# Designing an antibody against 3-aminobutyryl-CoA ammonia lyase

The target is 3-aminobutyryl-CoA ammonia lyase from Clostridium.

Target sequence: MAFVKPEKNYETMIRVRLSSGDAHYAGELVNGSHAIELMGDAATELMIMHDGNEGQCIGYDTIQFTAPMYAGDFLEVAARIIGIEGNKRKVQCRAFKIATNARIKEQDSAVDVLETPVMTSEAIATYVVPEK

Starting antibody, heavy chain (HC) and light chain (LC), each numbered sequentially: VH: DVQLQESGPSLVKPSQTLSLTCSVTGDSISSDYWSWIRKFPGNRLEYMGYVFGRGYTFYNPSLKSRISITRDTSKNQYYLDLNSVTTEDTATYYCANEDLDYWGQGTLVTVSA VL: DIVLTQSPATLSVTPGNSVSLSCRASQSINDLLHWYQQKSHESPRLLIKYATTRESGIPSRFRGRGRGTRFRLSINSVETEDFGMYFCQQFKPSLYTFGGGTKLEIK

Predicted structure:
């Protein structure tokens, strides 16, 4: 058996703002594992929309972290099904930073809205759903 | 079925901007990732980048300072701009979806003085 | 960048015979590899996804195998329509790369 592309594109996106509670490292840096958690949320919504079931992630084929994330950043996290084999789905996930603190002295609330969103992470995961 | 077609000039002078259009039929460009790829003389293929969603992009780092990929969902078209071209940018340019299972016919662009 | 090395560069074959094309990755890419065919004056056509999955409409004489760093594309009983270029392509994040190609030509 082999993976095939779904006949209809199935994709979803969630938008979040990272809180100071998400930052566990110096400089308000948010751990990459939180991006994985958010990707799981997007992928689970996608499984619900496609299969009517949350499914279960059985592993990641690849995970890459391509830019840092900080408390206060706004992210959009996208997921789509790129392959189906029986009850298995390959799900591609990407997280994009769309706004970040401007880091201007004496303007703590200044925020840069990025003209081009910056991808912070990318992954391919395998999900399973009950057979029908 | 999804169909893609490239259009634009076949000859560009060095230092100018190479600008191409991809027209997409059979699907909306608002919901997928849309790519540019080029094939150099000698059969080397290079992935250039994509546009997705409300204008999210990824660019090949080797092109990052020169490349722009944009879209117009009302025309169902997306675009490639490559700045400051040299003769080394002579290639056949393809538009494709990100999965690279739908490709345009390709357009040869020659960069020559 | 992940480098894909294809061999041989050229493969001459009489129609009816079988061939095997090689693609080697500079690092493990699991099963994240596609195979494409490109005939003269045509765009690339996806043949094989995820190292082993034939794309819809691709004849069963095409078979992909491999995982990790070593991949092969086999063509049983080559037909005249099969001559052209064959490329492997990896899609492990972030940058997709292509092999240098194998030209399949009539002997």
């Amino acid at each position: 058996m082999a993976f095939v592309k779904p006949e209809k594109n199935y994709e979803t996106m969630i938008r979040v703002r990272l809180s100071s509670g998400d930052a566990h490292y110096a400089g308000e840096l948010v751990n990459g594992s939180h991006a994985i958690e958010l990707m799981g949320d997007a992928a689970t919504e996608l499984m619900i929309m496609h299969d009517g079931n949350e499914g279960q992630c059985i592993g990641y084929d690849t995970i890459q972290f391509t830019a840092p994330m900080y408390a206060g950043d706004f992210l959009e996290v996208a997921a789509r099904i790129i392959g189906i084999e029986g009850n298995k789905r390959k799900v591609q996930c990407r997280a994009f930073k769309i706004a970040t603190n401007a880091r201007i002295k004496e303007q703590d609330s200044a925020v840069d809205v990025l003209e081009t969103p910056v991808m912070t992470s990318e992954a391919i995961a395998t999900y399973v759903v009950p057979e029908k | 079925d999804v169909q893609l077609q490239e259009s634009g000039p076949s000859l560009v002078k060095p230092s100018q901007t190479l600008s191409l259009t991809c027209s997409v039929t059979g699907d909306s460009i608002s919901s997928d990732y849309w790519s540019w790829i080029r094939k150099f003389p000698g059969n080397r293929l290079e992935y250039m980048g994509y546009v997705f969603g409300r204008g999210y992009t990824f660019y090949n780092p080797s092109l990052k300072s020169r490349i722009s990929i944009t879209r117009d969902t009302s025309k169902n078209q997306y675009y490639l701009d490559l700045n400051s071209v040299t003769t080394e940018d002579t290639a056949t340019y393809y538009c494709a979806n990100e999965d690279l299972d739908y490709w345009g016919q390709g357009t040869l662009v020659t960069v020559s003085a | 960048d992940i480098v894909l090395t294809q061999s041989p560069a050229t493969l001459s074959v009489t129609p009816g015979n079988s061939v095997s094309l090689s693609c080697r990755a500079s690092q493990s890419i699991n099963d994240l590899l596609h195979w494409y065919q490109q005939k003269s004056h045509e765009s690339p056509r996806l043949l094989i996804k995820y190292a082993t999955t034939r794309e819809s409409g691709i004849p069963s004489r095409f078979r992909g195998r491999g995982r990790g760093t070593r991949f092969r594309l086999s063509i049983n009983s080559v037909e005249t329509e099969d001559f052209g270029m064959y490329f492997c392509q990896q899609f492990k994040p972030s940058l997709y790369t292509f092999g240098g190609g194998t030209k399949l030509e009539i002997k």

All the structures here are predicted, and the binding outcomes are read from interface scores on those models, not from any measurement.

## 1. HC Y50R/Y56N

Both changes fall in CDR-H2. In the parent sequence, HC Y50 packs on the target's R94 and hydrogen-bonds to it. HC Y56 packs on the target's M13, E76, F96, I98 and P117, with a hydrogen bond to E76.

This design is a much poorer predicted binder, so the parent sequence stays as it was. Neither new side chain is placed with confidence. HC Y50R puts a positive charge where the parent sequence meets the target's R94, which probably hurts, but the two changes came together and their shares can't be separated.

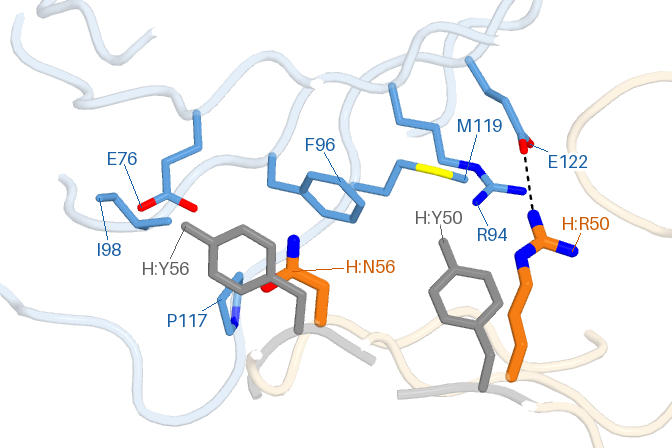
HC Y50R and Y56N, with the old side chains in gray, the new ones in orange and target residues, including E76, R94 and F96, in blue. Dashes in these pictures mark polar contacts in a single prediction; a bond that most other predictions lack is treated as absent in the text.

## 2. HC E98Y

HC E98 sits in CDR-H3, where its negative charge forms salt bridges with two target arginines, R80 and R94. Tyrosine is larger and aromatic, and it carries no charge.

The change is predicted to be severely damaging, and E98 is kept. The model gives no reliable position for Y98. The likely reason is the loss of a negative charge facing two positive ones.

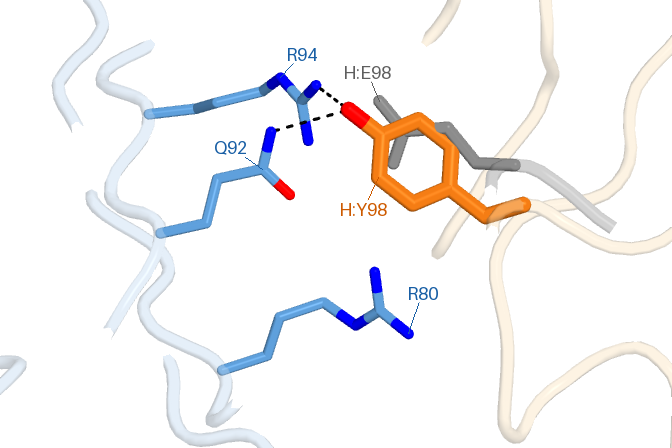
HC E98Y beside the target's R80, Q92 and R94.

## 3. LC N30T

LC N30, in CDR-L1, uses its side chain to hydrogen-bond to the backbone of the target's D61. Threonine is also polar, but shorter.

Predicted affinity is essentially unchanged, so the parent sequence is retained. T30 makes only slight contact with D61, and LC F91 no longer packs on the target's I124. The N30 hydrogen bond therefore seems to contribute little by itself.

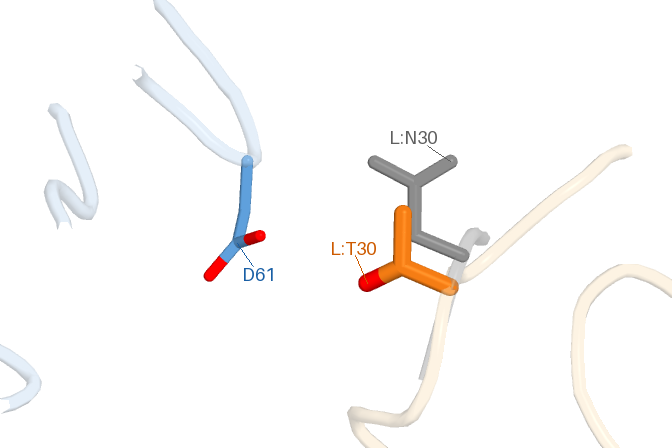
LC N30T beside the target's D61.

## 4. HC Y33W/LC D31W

This design places a tryptophan in each chain. HC Y33, in CDR-H1, packs on the target's R80 and R94. LC D31, in CDR-L1, forms a salt bridge with the target's K90, although it also lies near the like-charged D61.

The pair scores below the parent sequence and is not carried forward. Neither tryptophan settles into a dependable position in the model. Losing the charge that pairs with K90 may contribute, but nothing here separates the two changes.

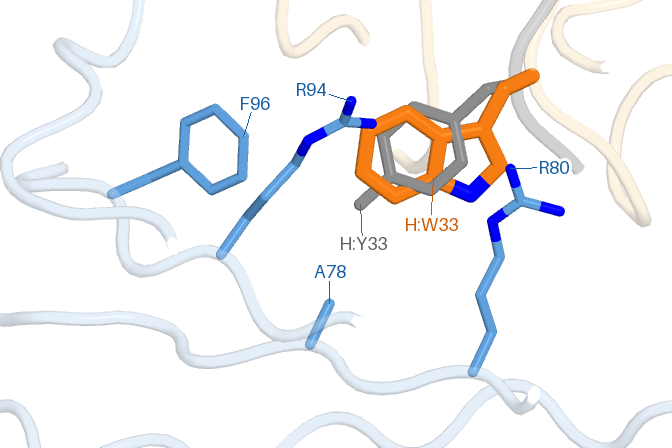
HC Y33W beside the target's A78, R80, R94 and F96.

## 5. LC P93T

LC P93 is in CDR-L3. It packs on the target's T62 and E122, and its backbone hydrogen-bonds to Q64. Threonine brings a small polar side chain in place of the proline ring.

This design is a better predicted binder, and T93 joins the parent sequence. T93 itself now packs only on Q64. The gains lie elsewhere: the side chain of LC S94 hydrogen-bonds to the target's R94, the S94 backbone bonds to E122, and the backbone of HC D32 bonds to E11. These added polar contacts may explain the improvement better than anything T93 touches directly.

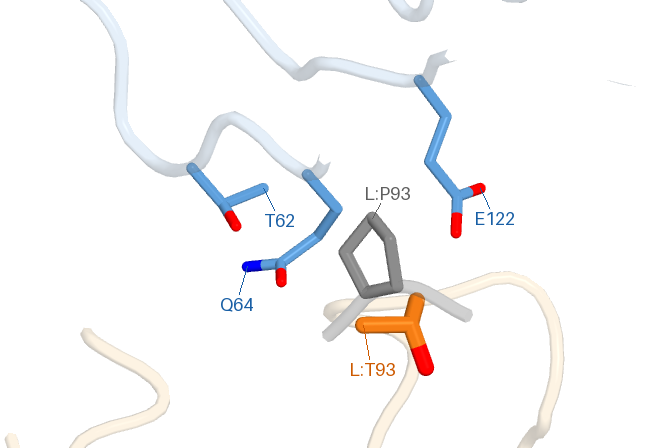
LC P93T beside the target's T62, Q64 and E122.

## 6. LC L32N

LC L32, in CDR-L1, packs its greasy side chain on the target's I124. Asparagine is similar in size but polar.

The change is predicted to impair binding, and L32 stays. N32 does find new partners, hydrogen-bonding to the target's D61 and K90. Meanwhile HC D32 loses both its backbone hydrogen bond to E11 and its salt bridge with R80. The new polar contacts apparently don't make up for what is lost, including the hydrophobic contact with I124.

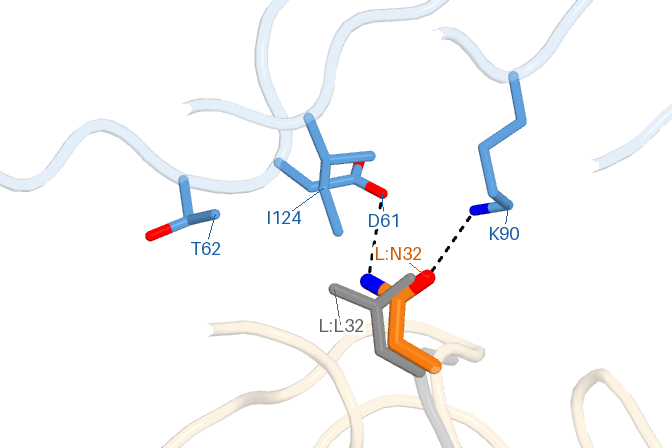
LC L32N beside the target's D61, T62, K90 and I124.

## 7. HC D99P

HC D99 lies in CDR-H3, next to E98, and forms salt bridges with the target's K5 and R80. Proline removes that charge.

The change is predicted to be tolerated, with no real difference in score, and D99 remains in the parent sequence. P99 only grazes R80. One plausible reading is that nearby acids cover for the loss, since in the starting design HC E98 also pairs with R80 and HC D101 with K5.

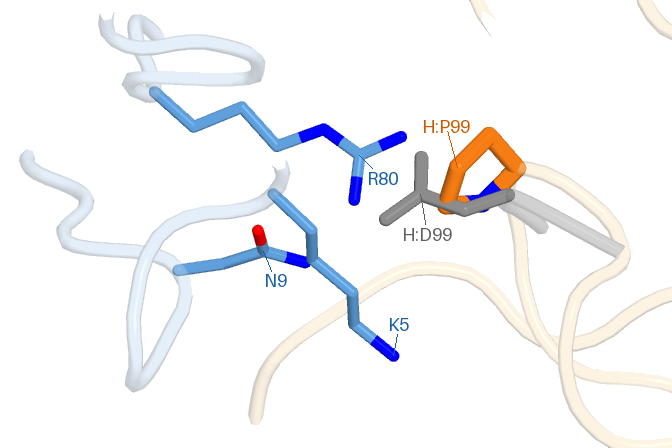
HC D99P beside the target's K5, N9 and R80.

## 8. LC S94Y

LC S94, in CDR-L3, now hydrogen-bonds through its side chain to the target's R94 and E122, and through its backbone to E122. Tyrosine keeps a hydroxyl group but adds a bulky ring.

Predicted affinity decreases sharply, and S94 is kept. The model can't place Y94 with any confidence. Size is the likely problem, as a small side chain already makes close polar contacts here.

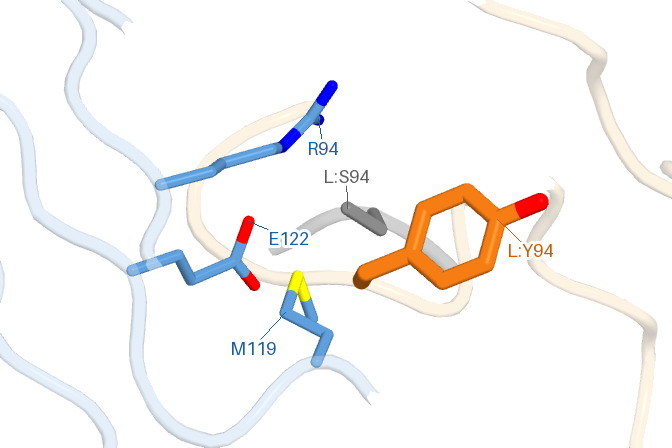
LC S94Y beside the target's R94, M119 and E122.

## 9. LC T93Y

This change returns to LC position 93, where T93 packs on the target's Q64. Here too, tyrosine adds a large aromatic ring.

The design scores level with the parent sequence, which keeps T93. Y93 packs on both Q64 and E122, yet the extra contact brings no predicted gain. Position 93 seems to have room for a large side chain without rewarding it.

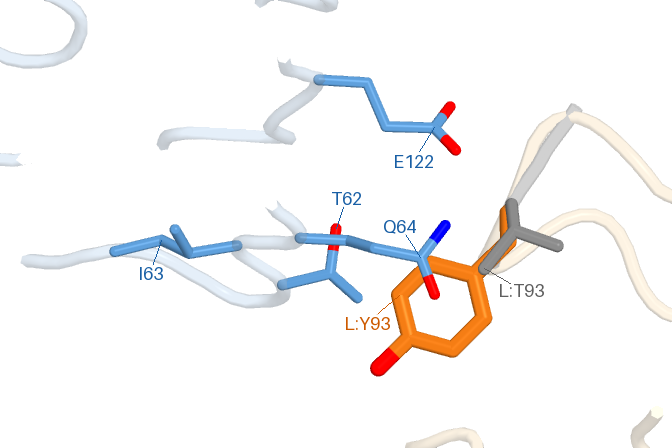
LC T93Y beside the target's T62, I63, Q64 and E122.

## 10. HC D99I

HC D99, with its salt bridges to the target's K5 and R80, is changed again, this time to a greasy, branched side chain.

Binding is predicted to be about the same, so D99 stays. I99 packs on K5 but has no charge to offer either basic residue. As with proline, losing this one acid seems affordable while its acidic neighbors remain.

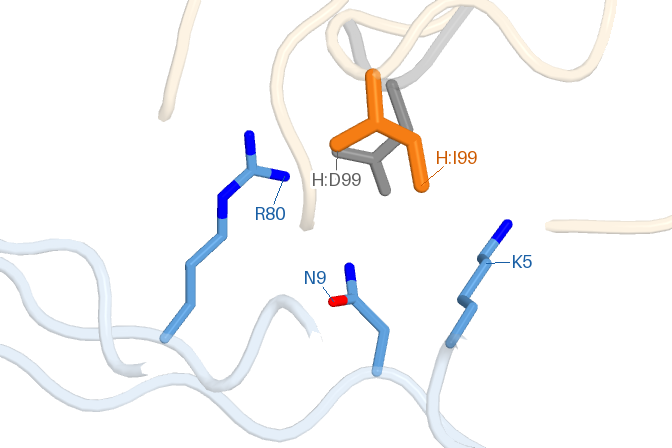
HC D99I beside the target's K5, N9 and R80.

## 11. HC D99N/LC Y96R

In CDR-H3, asparagine takes the place of D99 and its salt bridges to the target's K5 and R80. In CDR-L3, arginine replaces LC Y96, which hydrogen-bonds to the target's R94.

Together the changes are predicted to be neutral, and neither is adopted. N99 makes only slight contact with R80 and I82, while LC R96 sits close to the like-charged R94. That second arrangement looks unfavorable on paper, and the contacts don't show why the score holds steady.

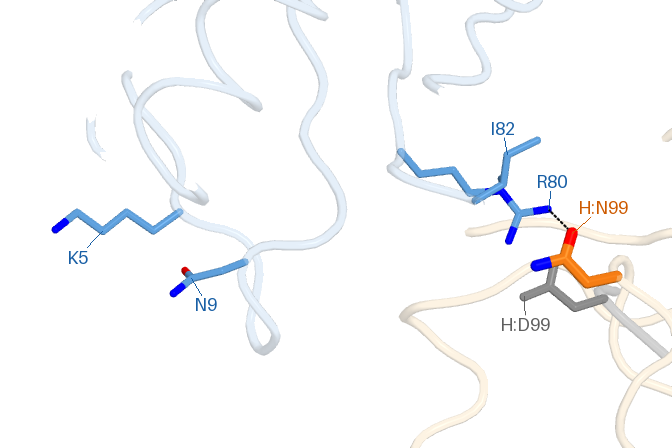
HC D99N beside the target's K5, N9, R80 and I82.

## 12. HC Y56S/LC K92L

HC Y56 again has its broad contacts at stake: M13, E76, F96, I98 and P117 on the target. LC K92, in CDR-L3, packs on the target's T62. One change shrinks a side chain, and the other swaps a charged one for a greasy one.

The pair is predicted to improve binding, and both changes enter the parent sequence. S56 keeps contact with only F96 and P117, while L92 packs on D61 and T62. HC Y50 now also packs on F96, and LC L32 on D61. On the other side of the ledger, HC D32 loses its salt bridge with R80 and HC F52 its packing on M13. The added packing may help, but credit can't be divided between the two changes.

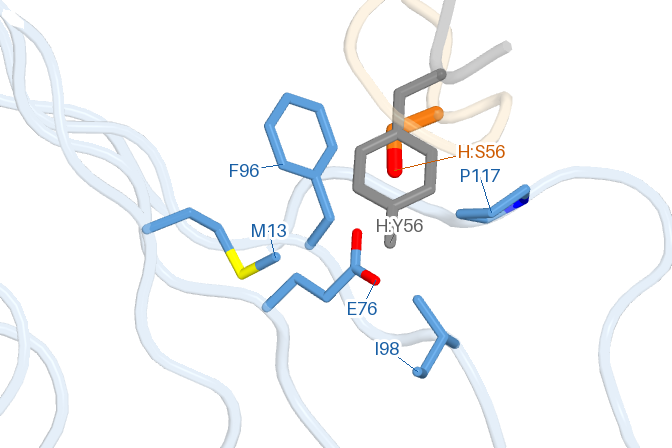
HC Y56S beside the target's M13, E76, F96, I98 and P117.

## 13. HC S56G

S56 packs on the target's F96 and P117. Glycine removes the side chain altogether.

This design scores above the parent sequence, and G56 is carried forward. G56 itself makes only slight contact with F96 and P117. Around it, HC D32 regains its salt bridge with R80 but gives up a hydrogen bond to N9, HC R54 packs on M13, and HC T57 packs on T116. A minimal residue at 56 may let its neighbors make better contacts.

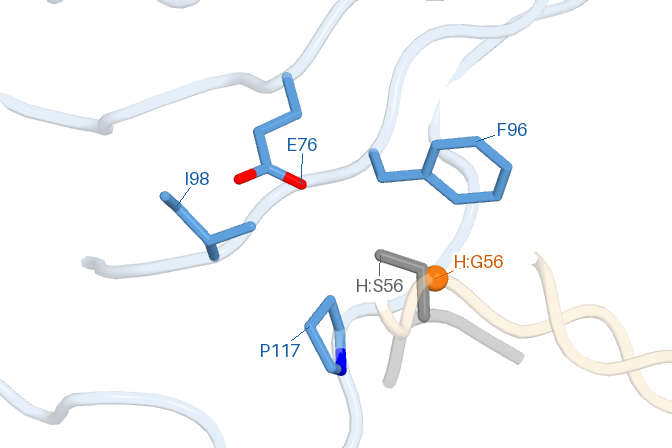
HC S56G beside the target's E76, F96, I98 and P117.

## 14. LC K49V

LC K49 is a framework residue that makes only slight contact with the target's K5. Valine is smaller, uncharged and hydrophobic.

The change is predicted to be advantageous, and V49 is kept. V49 packs on K5, and LC E55 gains a salt bridge with that same lysine. Some contacts go: HC D32 with R80, HC R54 with M13, and the packing of HC D99 on K5. Removing a positive charge next to the target's own lysine is the likely benefit.

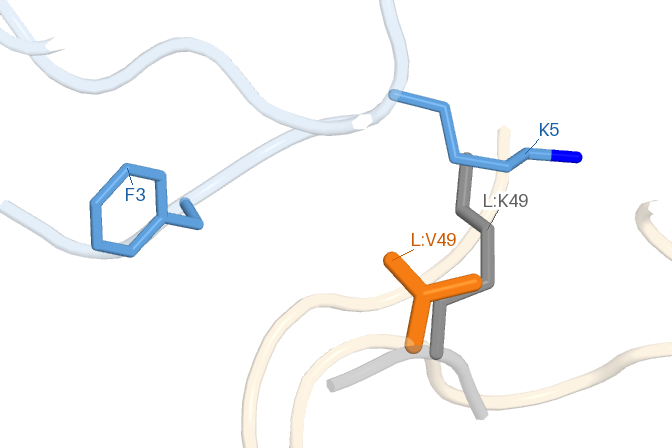
LC K49V beside the target's F3 and K5.

## What this target wants from a binder

This last design is the best predicted binder of the series, far above the starting one. It carries HC Y56G and LC K49V, K92L and P93T.

Final sequence: VH: DVQLQESGPSLVKPSQTLSLTCSVTGDSISSDYWSWIRKFPGNRLEYMGYVFGRGGTFYNPSLKSRISITRDTSKNQYYLDLNSVTTEDTATYYCANEDLDYWGQGTLVTVSA VL: DIVLTQSPATLSVTPGNSVSLSCRASQSINDLLHWYQQKSHESPRLLIVYATTRESGIPSRFRGRGRGTRFRLSINSVETEDFGMYFCQQFLTSLYTFGGGTKLEIK

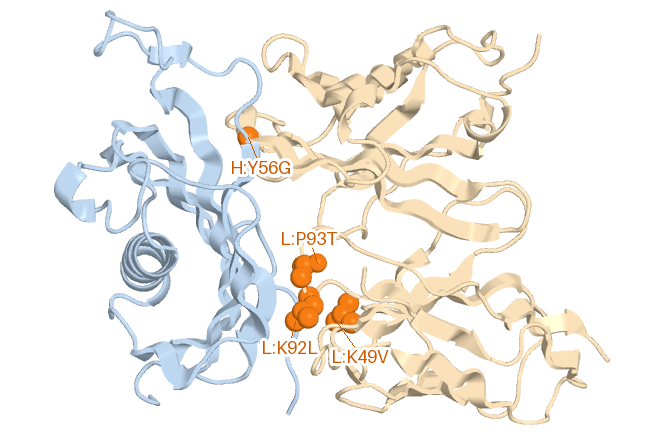
The whole final complex, with the target in pale blue, the binder in pale orange and the changed side chains as orange spheres.

This face of the target is rich in positive charge, and the predictions favor acids opposite it. HC E98, which pairs with R80 and R94, is the clearest case. HC D101 and LC E55 both pair with K5 in the final model, though neither was varied. HC D99 is more forgiving: proline and isoleucine were each tolerated, as was asparagine alongside a second change.

The predictions also favor keeping LC L32 hydrophobic and LC S94 small and polar. HC position 56 does best with almost no side chain. At LC 93, threonine scores above proline, and tyrosine merely matches threonine. LC 49 prefers valine to lysine. Leucine at LC 92 is promising, but it was only tested together with HC Y56S.

The main things to avoid are a bulky ring at LC 94 and the loss of the acid at HC 98. Arginine at HC 50 and tryptophan at HC 33 or LC 31 are also suspect, though each was tested only as part of a pair.